Scientist: The target is acyl carrier protein from Persephonella marina: MEERIKEIIADQLGIDVEQIKPESKFVDDLGADSLDVVELIMAFEEEFDVEIPDEDAEKIQTVGDVINYIKEKKGE

The starting nanobody, numbered sequentially along its chain, is: QVQLVESGGGLVQPRGSLRLSCAASGFTSKPLLTSWYRQAPGKEREMVSTIDSIYGLKNYSDSVKGRFTISRDNAKNTVYLHMNSLKPEDTAVYYCNALSRRENPWGQGTQVTVSS

Here is the predicted structure of the unmutated complex.
């Protein structure tokens, strides 16, 4: 799960997966722009078959935030 | 009906200003990203600016940075493009595009002409 999340992020942002850490912020640290953010949210929803409402999405700022969100929605 | 309506285009003198509006209606899913593109005669359509609804991030092409500003009025479901310091090379038809989870429509375009 976490490895797949990192792969999706690396592919969308055009960065090395080794740069991605749980504390990495999508915008401030990884350089995501407005299109990147939208496409990442939609890619996570599709890959993991979850819904990420806009209210929840705006609170997801780090890689760790998205990992925890998906883990809670899928496996608890 | 899903619809994007651009307005605010016109003829303006160099170094002048215009404000374009993109009004959205009829979406079944709220737009996540709204973009302005432009197309000059004989050229490909190019991105001008984008704004997302999640973080409110704004992005600009290099050709308009520092001169154009994108903004969103959620109460009116409208995105604006404030164009300042206009140049003859900004002459184009300006189109808005919206991306939601279910729809990705284009507007009909609004002509901006900067006279030399």
């Amino acid at each position: 799960m976490e490895e797949r999340i990192k792969e999706i992020i690396a592919d969308q942002l055009g960065i090395d997966v080794e740069q991605i850490k749980p504390e990495s912020k999508f915008v401030d640290d990884l350089g995501a722009d407005s299109l990147d953010v939208v496409e990442l949210i939609m890619a996570f929803e599709e890959e993991f078959d979850v819904e990420i409402p806009d209210e929840d999405a705006e609170k997801i700022q780090t890689v760790g935030d998205v990992i925890n969100y998906i883990k809670e929605k899928k496996g608890e | 009906q899903v619809q994007l309506v651009e307005s605010g285009g016109g003829l303006v003198q160099p170094r002048g200003s215009l404000r374009l509006s993109c009004a959205a209606s009829g979406f079944t899913s709220k737009p996540l990203l709204t973009s302005w593109y432009r197309q000059a005669p004989g050229k490909e359509r190019e991105m001008v600016s984008t704004i997302d609804s999640i973080y409110g991030l704004k992005n600009y092409s290099d050709s308009v940075k520092g001169r154009f500003t994108i903004s969103r009025d959620n109460a009116k479901n409208t995105v604006y493009l404030h164009m300042n310091s206009l140049k003859p090379e900004d002459t184009a038809v300006y189109y808005c595009n919206a991306l939601s989870r279910r729809e990705n429509p284009w507007g009909q375009g609004t002509q901006v002409t900067v006279s030399s």

Colleague: Every structure and binding outcome here comes from computation rather than experiment.

Scientist: The first trial makes the binder swaps S53K, I54V and R101K. S53 grazes target D54, and I54 rests on target A57 and E58. R101 forms salt bridges with target E45 and D54 and a hydrogen bond to the I52 backbone. Would these swaps be expected to raise or lower binding?

Colleague: Lower it, most likely. K101 keeps target E45 and I52 but loses D54, which K53 only grazes. V54 touches target V37 and A57. Lysine may span two acids less well than arginine, though no swap is isolated.

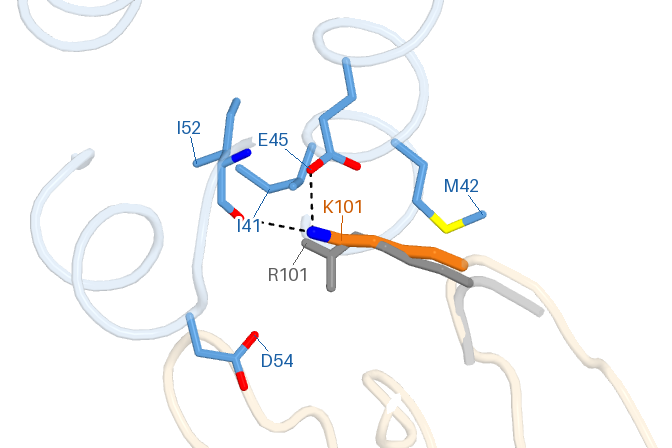
R101K near target E45, I52 and D54, with the old side chain gray, the new one orange and target residues blue. Dashes in these pictures mark polar contacts in a single prediction; the description keeps to bonds found in a majority of the models.

Scientist: Again from the start, take D52T, L57I, K58I and R102Y. D52 touches target S34, L57 touches target V27, D33 and S34, and the others lack steady contacts. Good or bad for binding?

Colleague: Bad, by prediction. No reliable pose emerges, so contacts can't explain it.

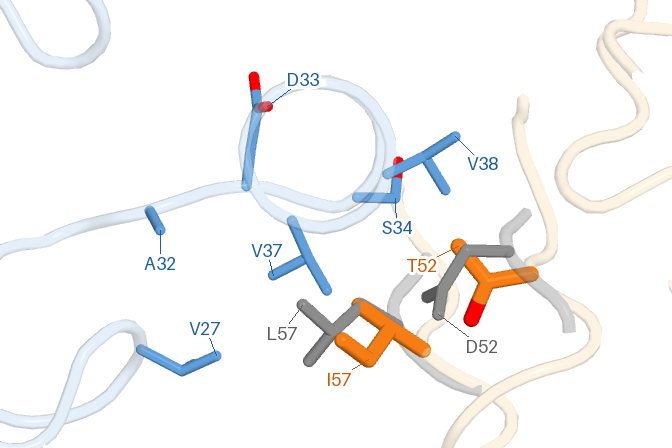
L57I and D52T near target V27, D33 and S34.

Scientist: Do L33G, D52S and K58P leave binding unchanged? L33 lies against target S34, L35 and V38.

Colleague: No, predicted binding goes down, and the pose is uncertain. Glycine may remove useful hydrophobic packing, or proline may distort the backbone.

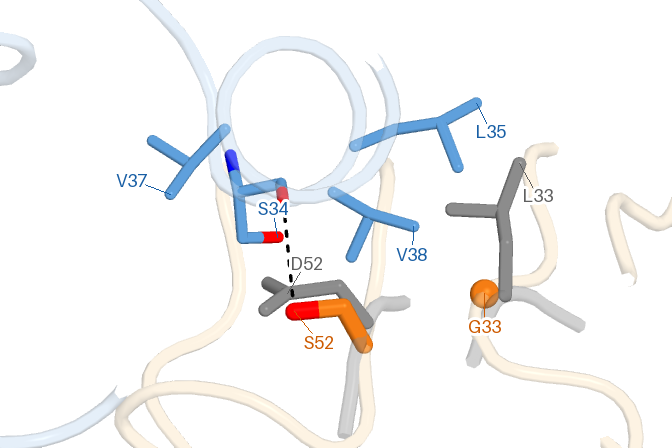
D52S and L33G near target S34, L35 and V38.

Scientist: Do K30P, P31I and S53K improve binding? K30 and P31 have no steady contacts, while S53 skims target D54.

Colleague: Yes, predicted binding improves, making this the current lead. K53 forms a salt bridge with target D54, P30 brushes that residue, and I31 makes no steady contact. Binder I54 also gains target V38. The charge pair plausibly helps, but S53K didn't form it in the first trial, so its value may depend on the accompanying swaps.

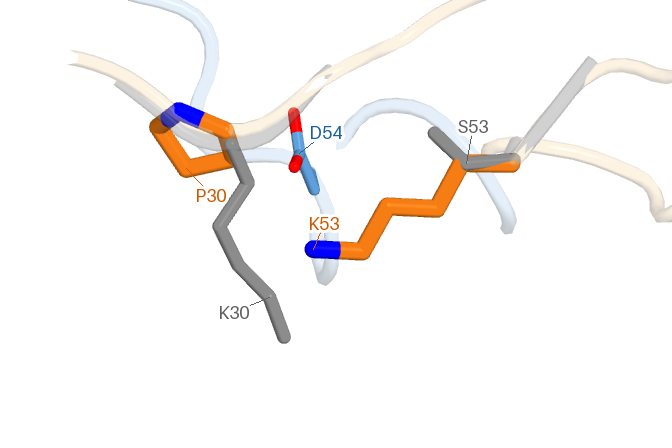
S53K and K30P beside target D54.

Scientist: Onto that lead go L32R, D52A, I54V and G56D. L32 touches target V38 and M42, D52 touches target S34, and I54 touches target V38, I41, A57 and E58. G56 has no steady partner. Should binding rise or fall?

Colleague: It's expected to rise, and all four swaps join the current lead. R32 keeps target V38 while adding a salt bridge to E45 and a hydrogen bond to the I52 backbone. A52 keeps target S34, V54 keeps target A57 and E58, and D56 has no steady partner. Binder Y55 gains a backbone hydrogen bond to target E58 but loses V37, and binder R101 gives up target I52 and D54. Arginine at 32 may suit this spot, where hydrophobic surface meets acid, but the gain belongs to the whole set.

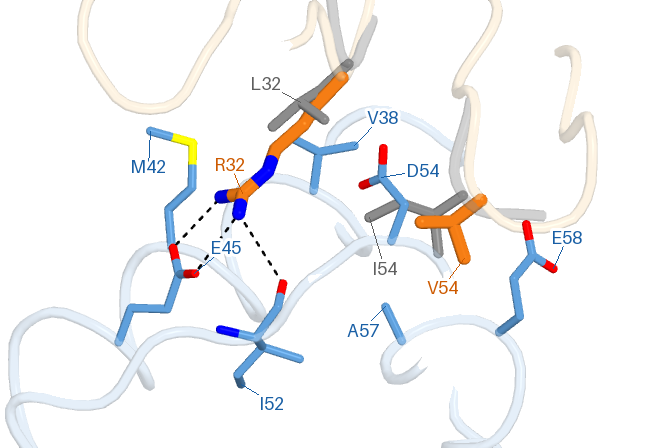
I54V and L32R near target V38, E45, I52 and A57.

Scientist: Next come V54Y, N59L and S100V. V54 sits on target A57 and E58, N59 touches target D33 and hydrogen-bonds to S34, and S100 grazes target M42. Good or bad?

Colleague: Very bad in the prediction, with no dependable pose. Leucine can't make asparagine's side-chain hydrogen bonds, and tyrosine may crowd position 54.

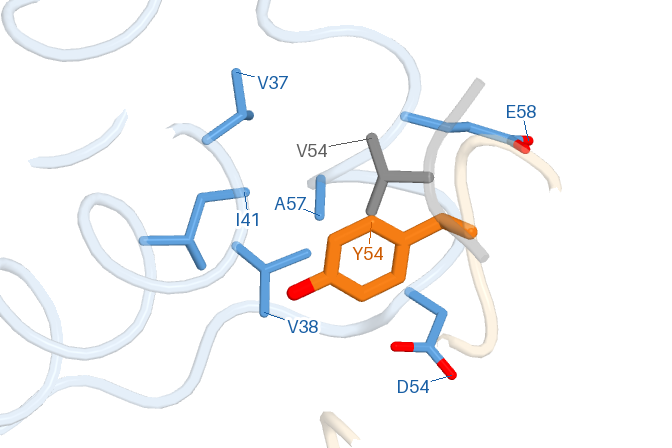
V54Y near target V37, A57 and E58.

Scientist: Do R32S, L33F, Y55A and R101N leave binding unchanged? Both arginines pair with target E45, and L33 covers target L35 and V38. Y55 touches target V27, E58 and Q61 and hydrogen-bonds to the I60 backbone.

Colleague: No, computed binding drops sharply. The pose is unresolved, but losing two positive charges and the tyrosine ring could be costly.

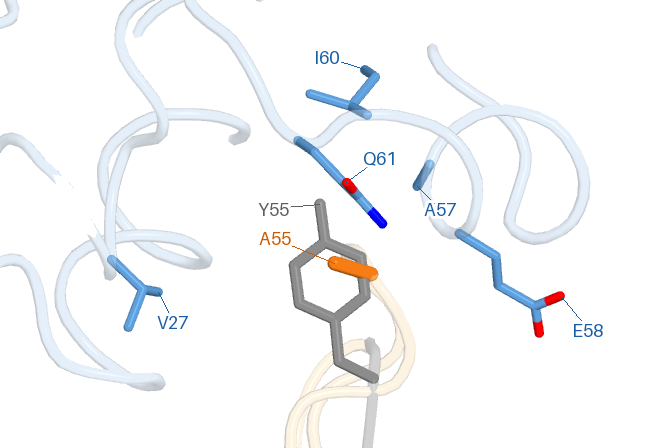
Y55A near target V27, E58, I60 and Q61.

Scientist: Do T50A, N59H and R101K improve binding? T50 and N59 hydrogen-bond to target S34, and R101 pairs with target E45.

Colleague: No, they make predicted binding worse. A50 and H59 only brush target S34, and K101 only brushes target M42 and E45. Those lost polar bonds probably matter.

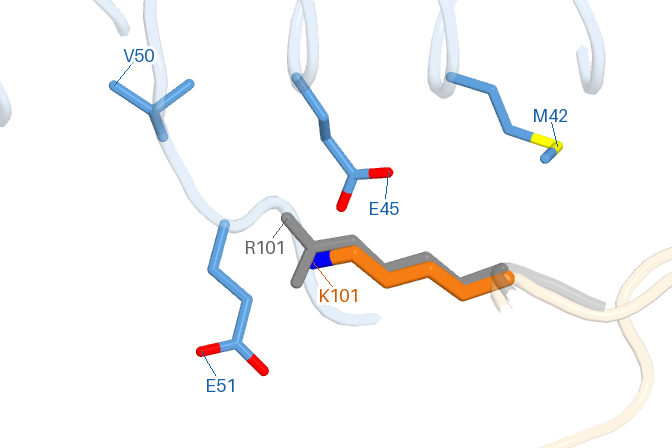
R101K near target M42 and E45.

Scientist: Now K53S, V54I and Y55W. K53 rests against target D54, V54 against target A57 and E58, and Y55 against target V27, E58 and Q61. Would they raise or lower binding?

Colleague: Lower it, the prediction suggests. S53 hydrogen-bonds to target D54, and I54 keeps valine's partners. W55 bonds with target E58 and touches I60, but loses V27, Q61 and the I60 hydrogen bond. Tyrosine may fit better, and the lost charge at 53 may also count.

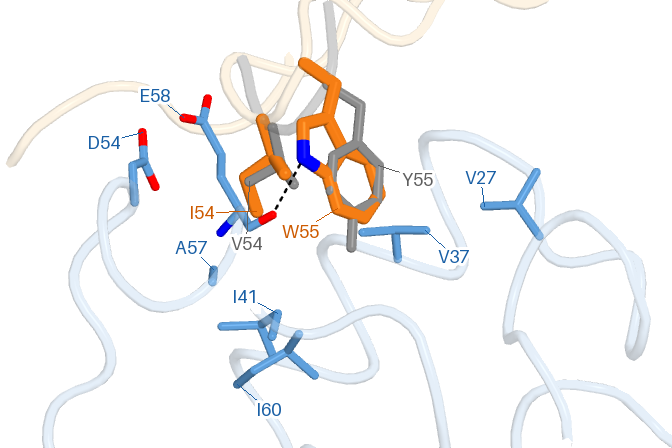
Y55W and V54I near target V27, A57, E58 and I60.

Scientist: Good or bad: L33W, V54N, Y55M and N59S? L33 and N59 both meet target S34, while V54 and Y55 both meet target E58.

Colleague: Very bad for modelled binding, with no trustworthy pose. Tryptophan may be too bulky, and the other swaps may sacrifice packing and hydrogen bonds.

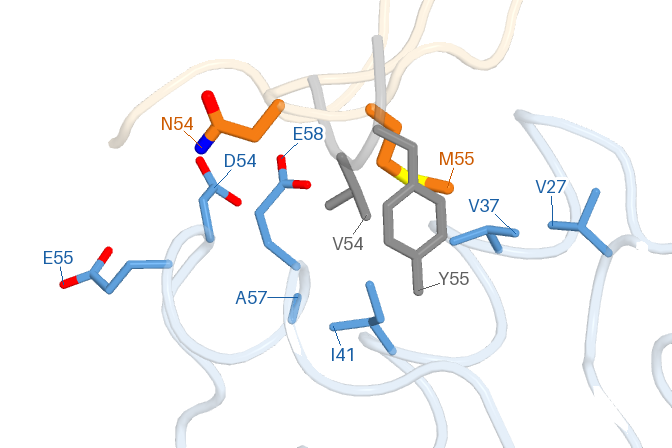
Y55M and V54N, laid onto the earlier design's pose, near target V27, A57 and E58.

Scientist: R32L, K53S and V54I restore starting residues. R32 engages target V38, E45 and I52, K53 meets target D54, and V54 meets target A57 and E58. Is binding unchanged?

Colleague: No, it's predicted to fall. L32 touches target V38 and M42, S53 hydrogen-bonds to target D54, and I54 touches target V37 and A57. Binder R101 recovers the bond to target I52, but that may not offset losing two positive charges beside an acidic surface.

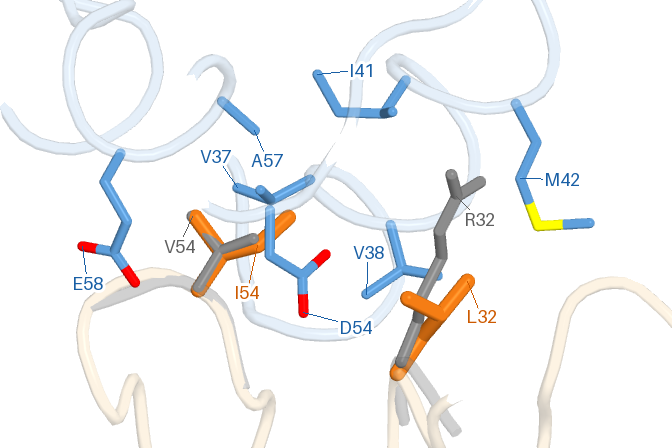
R32L and V54I near target V37, V38, M42 and A57.

Scientist: Do T50M, A52G, V54P and L99H improve binding? T50 and A52 contact target S34, V54 contacts target A57 and E58, and L99 covers target V38 and M42.

Colleague: No, predicted binding is far worse. Without a reliable pose, I can only suggest that glycine and proline disturb CDR2, or that histidine suits the hydrophobic patch poorly.

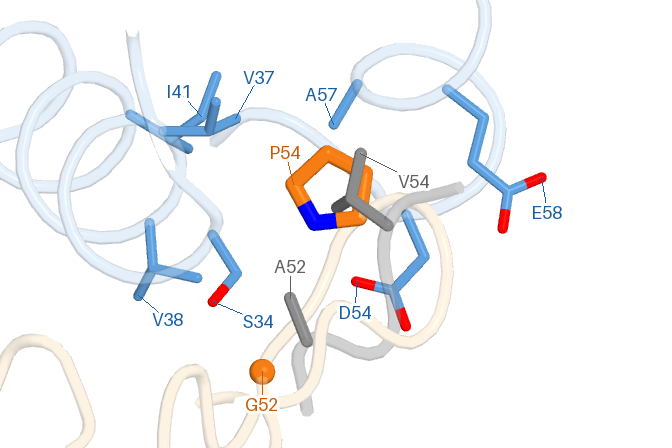
V54P and A52G near target S34, A57 and E58.

Scientist: Consider V54K, Y55M and L57Y. V54 and Y55 lie against target E58, and L57 against target S34. Would binding go up or down?

Colleague: Far down, as computed, and the binder sits differently. K54 forms salt bridges with target E45 and D54, M55 touches target V38, A57 and E58, and Y57 touches target S34, L35 and V38. New salt bridges apparently don't make up for leaving the earlier arrangement.

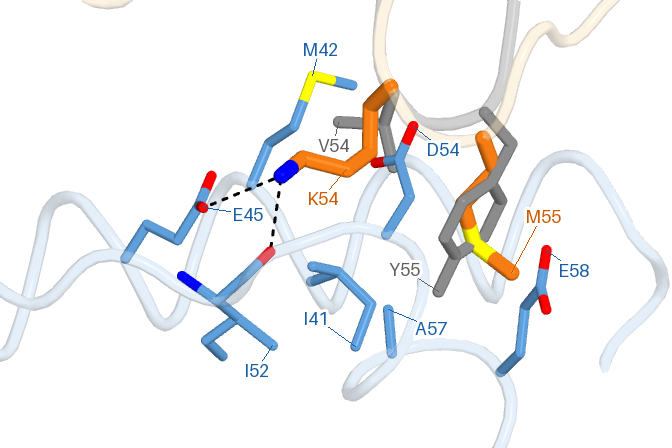
V54K and Y55M near target E45, D54 and E58, with the old binder laid onto the new pose.

Scientist: Good or bad: R32Y, I51Y, A52Y and K53Y? R32 pairs with target E45, I51 skims target S34, A52 rests on it, and K53 meets target D54.

Colleague: Very bad, by prediction, and no clear pose forms. Four tyrosines may crowd the interface, and they remove two positive charges.

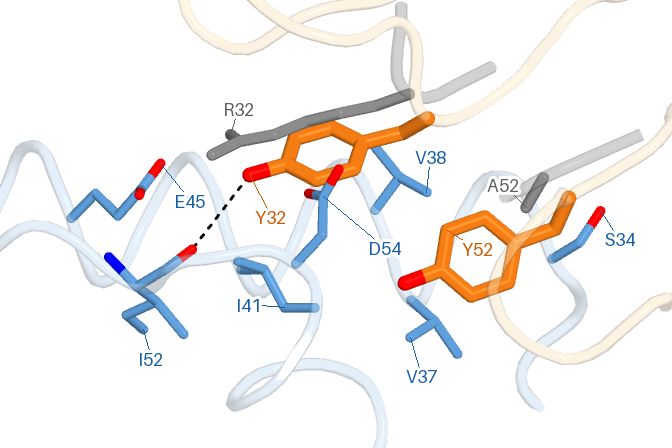
R32Y and A52Y near target S34, V38 and E45.

Scientist: Do P30F, R32L, A52D and K53T leave binding unchanged? P30 grazes target D54, K53 lies against it, R32 pairs with target E45, and A52 touches target S34.

Colleague: No, modelled binding falls steeply. F30 touches target D54, L32 touches target V38 and M42, D52 keeps target S34, and T53 has no steady contact. Although binder R101 regains target I52 and D54, removing two positive charges and adding a negative one probably suits this acidic target poorly.

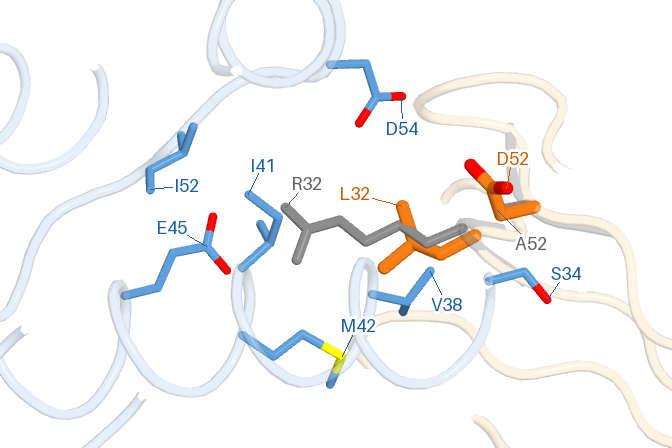
R32L and A52D near target S34, V38, M42 and E45.

Scientist: Do L33W, K53R, N59G and L99V improve binding? L33 and L99 share target V38, K53 meets target D54, and N59 bonds to target S34.

Colleague: No, binding is expected to be much worse. The pose is uncertain, but with charge preserved, disrupted packing and lost hydrogen bonds are plausible causes.

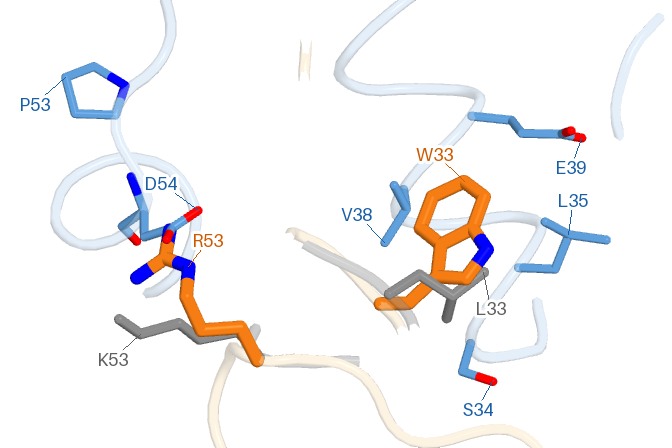
L33W and K53R, laid onto the earlier design's pose, near target L35, V38 and D54.

Scientist: Take T50Q, V54Y, Y55L and L57H. T50 and L57 contact target S34, V54 rests on target A57 and E58, and Y55 bonds to the target's I60 backbone. Would they raise or lower binding?

Colleague: Lower it greatly, in the prediction. No dependable pose shows why, though leucine lacks tyrosine's ring and hydroxyl.

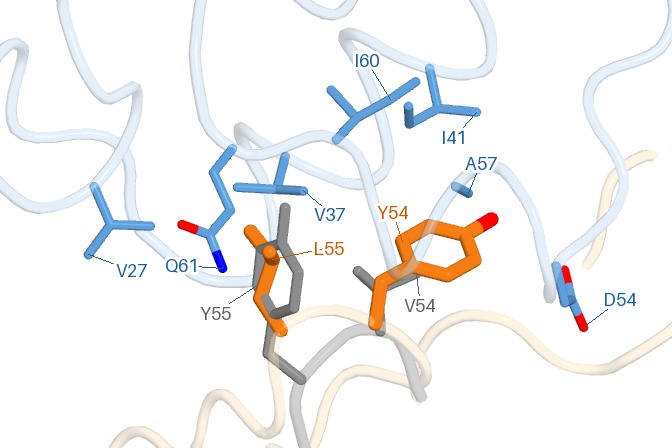
V54Y and Y55L near target V27, A57 and I60.

Scientist: Good or bad: K53Q, L57Y and R101A? The old residues contact target D54, S34 and E45, respectively.

Colleague: Bad for predicted binding, and the pose shifts. Q53 only grazes target D54, Y57 moves to target L35, and A101 touches target M42 and E45 without a salt bridge. Binder L33, T50 and A52 all lose their hold on target S34, which may contribute alongside the lost charges.

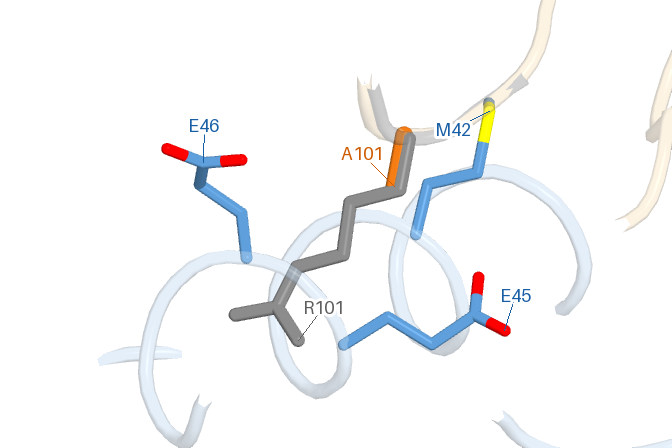
R101A near target M42 and E45, with the old binder laid onto the new pose.

Scientist: Which design comes out best?

Colleague: The one from the fifth trial, carrying K30P, P31I, L32R, D52A, S53K, I54V and G56D. It's predicted to bind far better than the start, with moderate confidence in the interface: QVQLVESGGGLVQPRGSLRLSCAASGFTSPIRLTSWYRQAPGKEREMVSTIAKVYDLKNYSDSVKGRFTISRDNAKNTVYLHMNSLKPEDTAVYYCNALSRRENPWGQGTQVTVSS

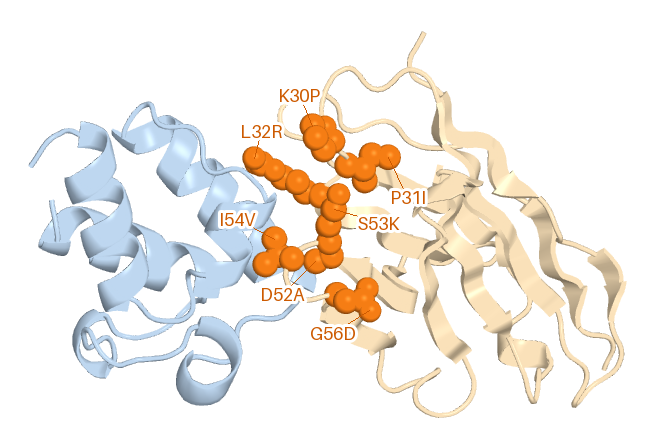
The final complex, with the target pale blue, the binder pale orange and side chains changed from the start as orange spheres.

Scientist: What does this target want from a binder?

Colleague: The predictions favor well-placed positive charges, with R32 and R101 at target E45 and K53 beside target D54. They favor leucines at 33 and 99 over the helical patch of target L35, V38 and M42. Around target S34, they favor hydrogen bonds from T50 and N59, with a small A52 and L57 packed alongside. Compact V54 suits target A57 and E58, while Y55 reaches target V27, Q61 and the I60 backbone.

They disfavor removing those charges or hydrogen bonds, replacing Y55, and putting bulky aromatics at binder positions 33, 52 or 54. Because the swaps always come in groups, each preference for a single position remains an inference.